The target was caffeoyl-CoA O-methyltransferase from Rhabditomorpha.

Target sequence: MIGAPEVLSFGQNFIRSFHGKRVLDIGTFTGASALAWALAVPDDGEVYALDIDHTNYRTFGIPIISKCQKTFQKIKAVEAPALETLDKLIADGQAGTFDFAFIDADKENYSNYYDRVVTLLRSGGVVFLDNCLWGGRVTKPETRVDPASVAIHAANEKIFQDNRTHSALLNLGDGTHVAFKI

Starting binder sequence: QDRRERFIEEIVEAARNFLKAVPKKSGDDGDDRRKMRRAIRFLIKMARELAEEMEEEEREEERDRRRRRRRRR

Backbone model:
Amino acid sequence: MIGAPEVLSFGQNFIRSFHGKRVLDIGTFTGASALAWALAVPDDGEVYALDIDHTNYRTFGIPIISKCQKTFQKIKAVEAPALETLDKLIADGQAGTFDFAFIDADKENYSNYYDRVVTLLRSGGVVFLDNCLWGGRVTKPETRVDPASVAIHAANEKIFQDNRTHSALLNLGDGTHVAFKI
Amino acid sequence: QDRRERFIEEIVEAARNFLKAVPKKSGDDGDDRRKMRRAIRFLIKMARELAEEMEEEEREEERDRRRRRRRRR
């Protein structure tokens, strides 16, 4: 369970290096990842912070982040089922317009999030899926017994076989699956 | 005074107040509190980067004001 700050720092450096401007943050929780991306995008950049429940974000994240309005203005918080929001973005003609995405929400939907994200990413854009090793439980059939580990494994296999992306599952944090859209 | 230290102190105090509100009644309350504490540490780490950016922006604005004053002469 190492390097979650390292995952955020790594993602920030990707965003900075290819001058990413529009970001999807799927799973807001306290807002730490949304803040990380907001710090990495330029002044006119945007971070869509998606979560079905923004209680933790409102209670803890917003009081901290809002002390810097320049950064806070970049974060577009959407409190709804994330698949609903992603489908609306696609229906609104925003396919191929995002630069970076981070998936750290309900594990059972990782494959569903991934499909929407790949559609929304531009060519050369990248998605990070967090916690893709799940404490190592996904690596063996005998330890892959809970719904989350089963779903993460299925998502990893899907991404590995996906011809829309080039991917690598990195031993960073609790496993970071990185996929670059072709 | 260090504005960064004051900013971080405010964040730590907010974190303490927030943790007091986290329920202790669940059978997994130790795990839930550990998860929340970890998430708060990540947010504090990012807030330190935010504070550094705010300080750099102040220095840049001060330099720009000096340049504008020189050009107006």

Every structure and binding outcome here was computed, and nothing was measured experimentally.

The first candidate carried Phe18Ala in the binder's first helix, and predicted affinity rose. Phe18 had rested against the target's Thr59 and Phe60, whereas alanine reached only Phe60. A gain from less contact suggests that the ring had fitted awkwardly there. This candidate became the reference.

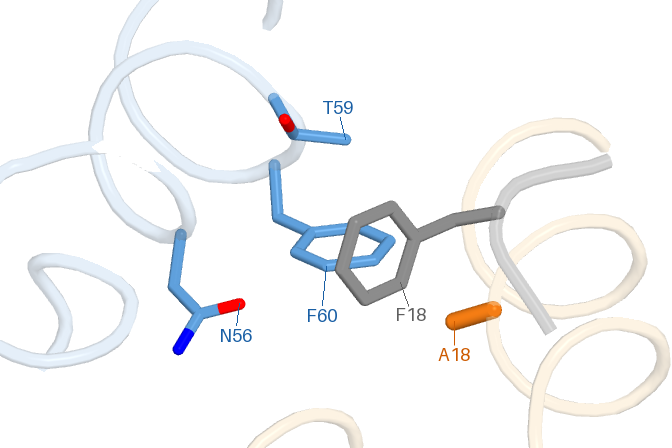
Phe18Ala near the target's Asn56, Thr59 and Phe60, with the old side chain gray, the new one orange and target residues blue. Throughout, dashed lines are the polar contacts of just the one model drawn; the text counts only contacts that most of the models share.

With Leu43Phe + Met46Leu in the second helix, the modelled interface improved greatly. Leu43 had touched the target's Ala32, Phe60, Gly61 and Ile64. Phenylalanine gave up Phe60 but kept the others and added Thr30, Gly31, Leu35 and Ile65. Leu46 retained methionine's contacts with target Leu35 and Ala36, and exchanged Leu8 for Leu39. Elsewhere, binder Val22, Met36 and Phe42 gained contacts, while Phe7, Ile11 and Leu50 lost some. Glycine and alanine leave room for a broad ring, so this largely nonpolar patch was plausibly better filled, though neither replacement was tested alone. Both entered the reference.

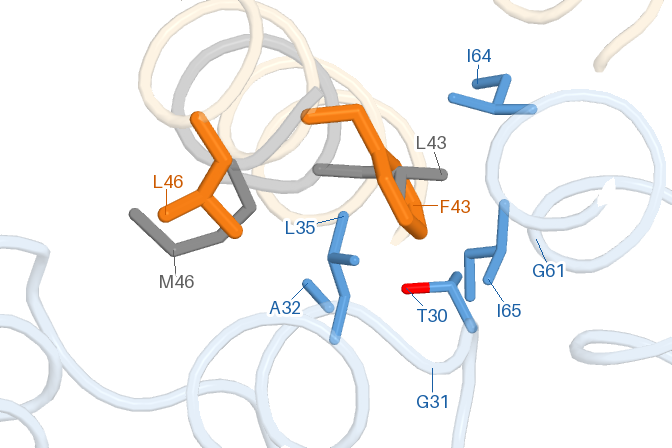
Leu43Phe + Met46Leu, with the target's Thr30, Gly31, Ala32, Leu35, Gly61, Ile64 and Ile65.

Lys35His, earlier in the same helix, was predicted to weaken binding. Lysine had only grazed the target's Phe29, and histidine met it more fully. However, binder Val22 and Met36 lost target Phe60, while Phe7 and Ile11 regained contacts around target Ile64. The shorter, mostly uncharged side chain may have favored a poorer seating of the helices. Lysine stayed.

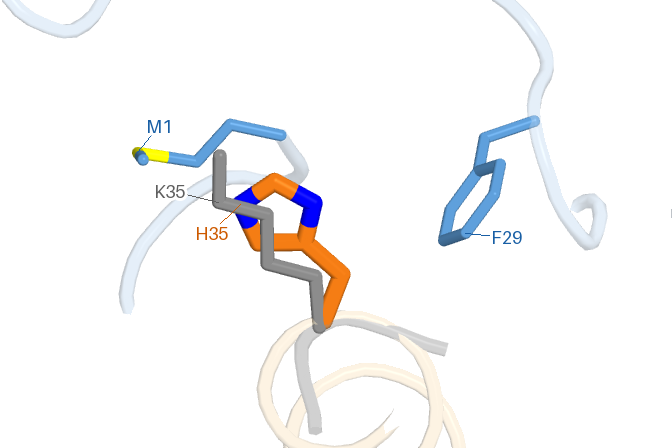
Lys35His beside the target's Met1 and Phe29.

Lys35Arg + Met36Leu was predicted to boost binding. Arginine also turned the glancing contact with target Phe29 into a fuller one, and leucine preserved methionine's contacts with target Phe29, Asn56 and Phe60. Since histidine had reached Phe29 too, that contact alone could not explain the gain. Arginine's length and positive charge may have suited the aromatic ring, or the less flexible leucine may have helped. The pair was carried forward, giving a reference with Ala18, Arg35, Leu36, Phe43 and Leu46.

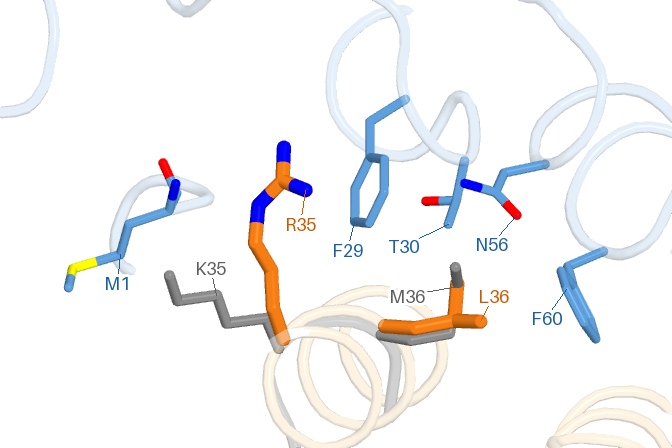
Lys35Arg + Met36Leu, with the target's Met1, Phe29, Thr30, Asn56 and Phe60.

Predicted affinity fell sharply with Ala14Val in the first helix. Alanine had brushed the target's Ile64 and Lys67, and valine sat firmly against Ile64. Meanwhile, binder Val22 lost target Phe60, Leu36 lost Asn56, and Phe42 lost Ile2. The branched side chain, which also favors helices less than alanine does, may have wedged the binder out of position. It was not retained.

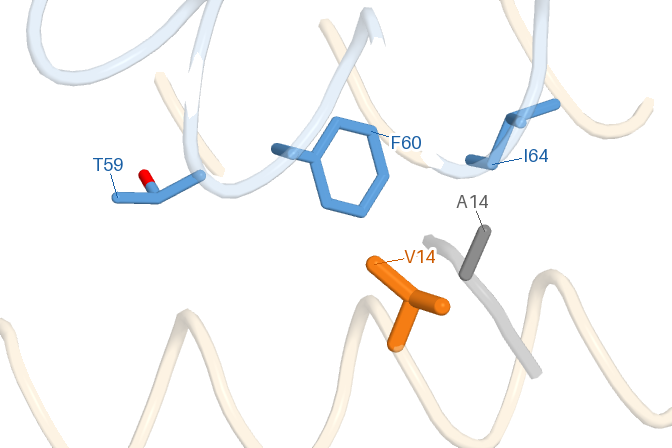
Ala14Val near the target's Thr59, Phe60 and Ile64, with the old binder superimposed on the new pose.

Glu49Gln, in the second helix, was predicted to be neutral. Glutamate had formed a hydrogen bond with the target's Gln12 and a salt bridge with Arg16, while lying against Leu39. Glutamine hydrogen-bonded to both polar partners and kept Leu39. The charge therefore seemed dispensable as long as those bonds survived. The reference kept Glu49.

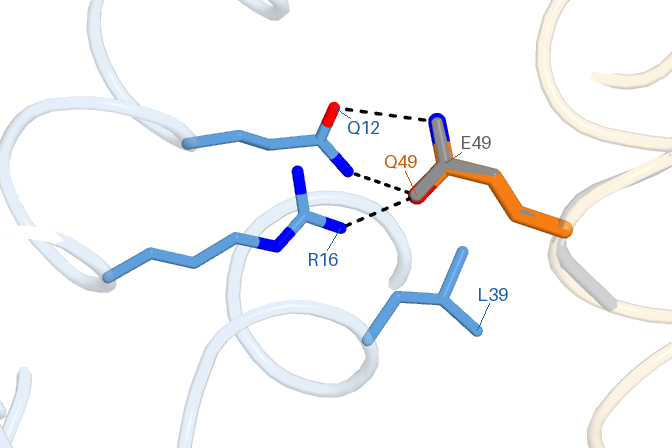
Glu49Gln facing the target's Gln12, Arg16 and Leu39.

Ala18Gln + Ala21Lys left predicted affinity essentially unchanged. Both alanines had been in marginal contact with the target's Phe60. Gln18 lay against that residue and hydrogen-bonded to its backbone, while Lys21 found no lasting partner. Binder Leu36 lost target Asn56 and Phe42 lost Ile2, perhaps offsetting the new bond. Neither replacement was adopted.

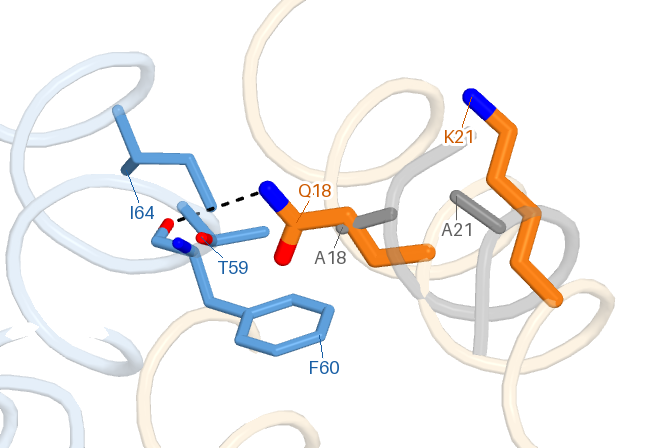
Ala18Gln + Ala21Lys near the target's Thr59, Phe60 and Ile64.

The modelled interface held steady with Glu53Asp in the second helix. Glutamate had made a salt bridge with the target's Lys70 but also sat near the like-charged Asp43. The shorter aspartate gave up both, still touched Lys70, and hydrogen-bonded to Thr71. Binder Leu50 gained target Leu39, while Phe42 lost Gly3. The gains and losses appeared to balance, and Glu53 remained.

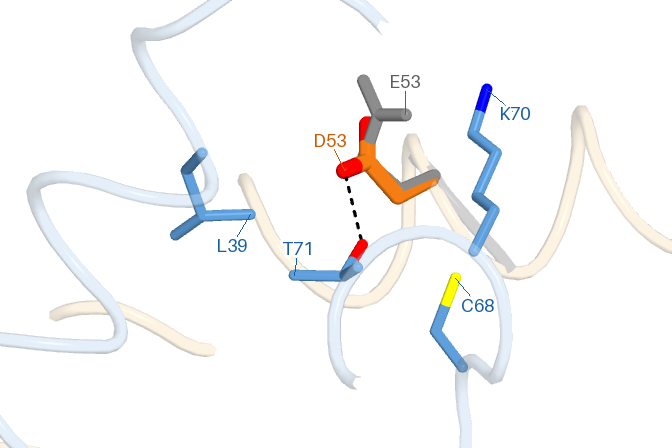
Glu53Asp among the target's Leu39, Cys68, Lys70 and Thr71.

Combining Ala18Gln + Glu53Asp was predicted to be neutral as well. Gln18 again bonded to the backbone of target Phe60, and Asp53 traded the Lys70 salt bridge for a hydrogen bond to Thr71. Binder Leu50 picked up target Leu39, and Leu36 lost Asn56. The new hydrogen bonds brought no evident advantage, possibly because water satisfies such groups about equally well. The reference stood.

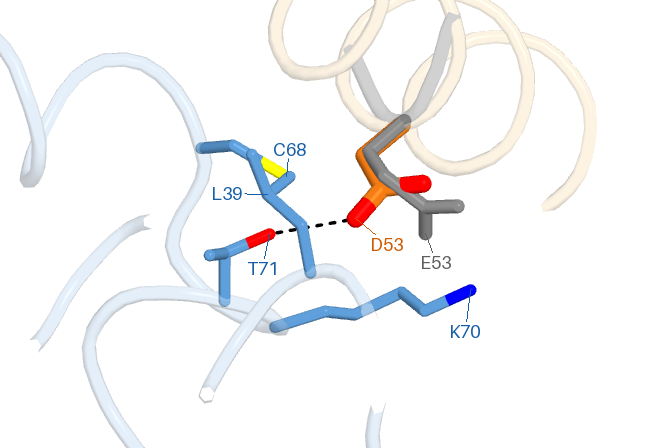
Glu53Asp in the paired candidate, with the target's Leu39, Cys68, Lys70 and Thr71.

Asp28Ile, in the loop between the binder's helices, made no appreciable difference to predicted binding. Neither side chain had a persistent contact with the target, so the added hydrophobic group had nothing there to cover. Aspartate was kept.

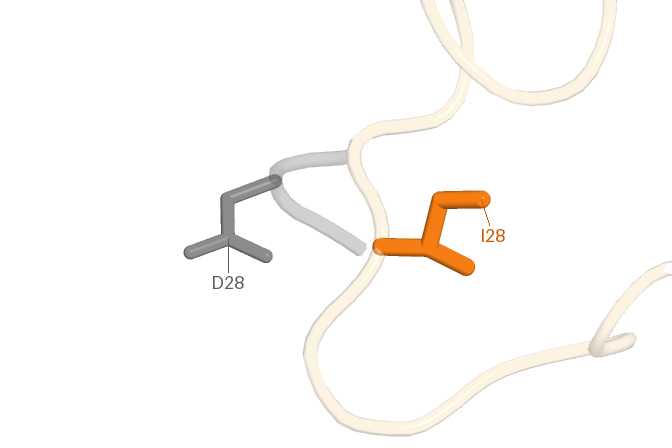
Asp28Ile, with the old binder superimposed on the new pose and no target residue near enough to draw.

For Lys45Ile, in the second helix, predicted affinity stayed level. Lysine and isoleucine each leaned on the target's Pro5. The hydrocarbon stretch of lysine presumably already supplied what this contact needed, and Lys45 stayed in the reference.

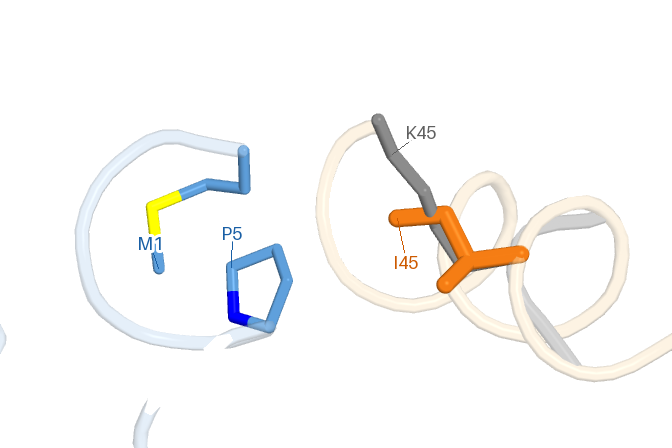
Lys45Ile beside the target's Met1 and Pro5.

Ala18Gln + Ala39Glu was predicted to diminish binding. Gln18 made its usual backbone bond to target Phe60. In the second helix, Ala39 had nestled against the target's Ile2, Phe29 and Thr30. Glutamate kept the latter two and hydrogen-bonded to Thr30, but it lost Ile2 and brought a negative charge near target Asp104. Binder Val22, Leu36 and Phe42 also lost their respective contacts with Phe60, Asn56 and Ile2. Repulsion or crowding may have contributed, although Glu39 was not tested alone. The pair was set aside.

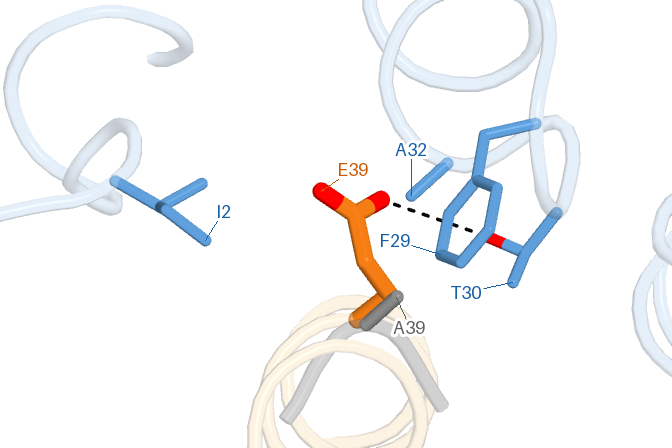
Ala39Glu against the target's Ile2, Phe29, Thr30 and Ala32.

Lys45Gln neither raised nor lowered predicted affinity noticeably. Glutamine preserved the contact with target Pro5 and added a hydrogen bond to its backbone. With charged, nonpolar and neutral polar side chains faring alike, this position appeared permissive. The reference was unchanged.

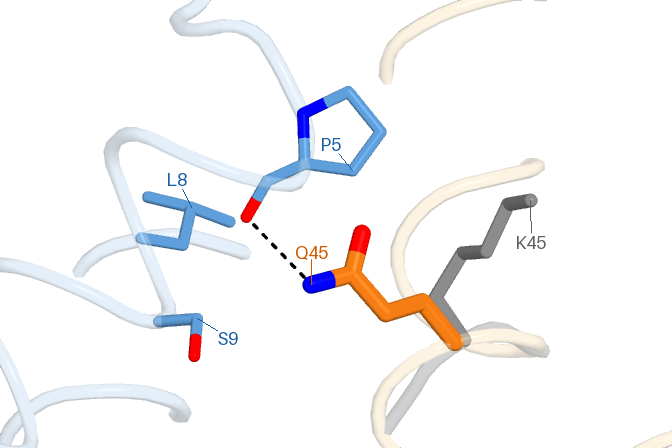
Lys45Gln near the target's Pro5, Leu8 and Ser9.

Ala39Glu + Arg71Pro was predicted to have little net effect. Glu39 again lost target Ile2, bonded to Thr30 and approached Asp104, and binder Phe42 lost Gly3. Position 71, near the binder's C-terminus, had no stable target contact as either residue. The charge near Asp104 thus did not always carry a net predicted cost. The earlier decline may have reflected the wider loss of contacts in that combination. Neither replacement was kept.

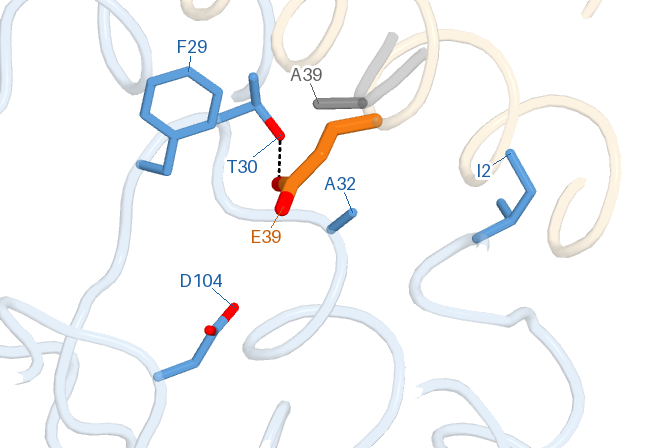
Ala39Glu with the target's Ile2, Phe29, Thr30, Ala32 and Asp104.

With Glu49Trp, the modelled interface deteriorated severely. Tryptophan lost glutamate's bonds to target Gln12 and Arg16 and only skimmed Leu39. Binder Ile11, Ala15 and Phe43 gained contacts with target Ile64 or Phe60, but Val22 lost Phe60, and Leu36 lost both Asn56 and Phe60. Because glutamine had been tolerated, the likely cause was lost hydrogen bonding or excess bulk, rather than lost charge. Glu49 was retained.

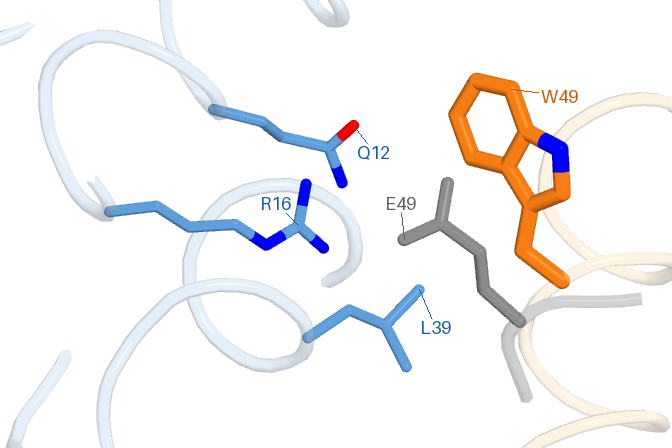
Glu49Trp facing the target's Gln12, Arg16 and Leu39.

The best design overall carried Phe18Ala + Lys35Arg + Met36Leu + Leu43Phe + Met46Leu. Its interface was modelled with confidence, and it was predicted to bind far more strongly than the starting binder.

Final binder sequence: QDRRERFIEEIVEAARNALKAVPKKSGDDGDDRRRLRRAIRFFIKLARELAEEMEEEEREEERDRRRRRRRRR

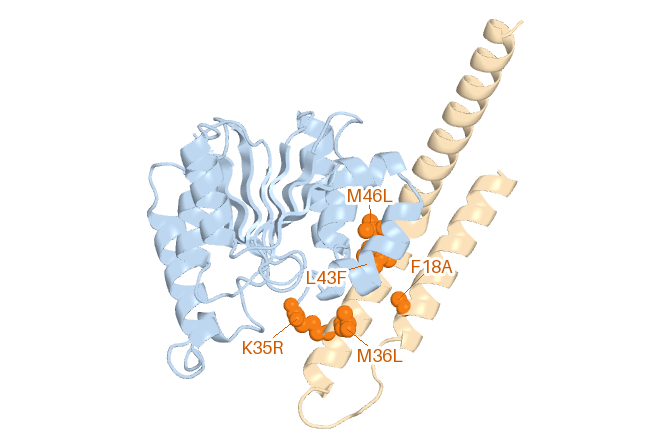
The final complex, with the target pale blue, the binder pale orange and side chains that differ from the start as orange spheres.

The predictions favored a binder whose second helix carried most of the interface. At its nonpolar center, Phe43 and Leu46, favored as a pair, covered the target surface around Ala32, Leu35, Leu39 and Ile64. Binder Phe42 engaged the target's N-terminal residues, and Leu50 met Leu35, Ile64 and Thr71. Arg35 with Leu36 suited target Phe29, while Val22, Leu36 and Ile40 gathered around target Phe60.

At the polar edge, the predictions favored glutamate or glutamine at binder position 49, able to bond with target Gln12 and Arg16. Binder Glu53, Glu56 and Glu60 paired with target Lys70, although the salt bridge from position 53 was exchangeable. Alanine suited positions 14 and 18 and was the safer choice at 39, while positions 28 and 45 tolerated the changes tried. The predictions disfavored valine at 14, phenylalanine at 18, histidine at 35, tryptophan at 49, and Glu39 together with Gln18. Most of these made a new local contact or shifted the binder's contacts elsewhere, so an added contact was no guarantee of stronger predicted binding.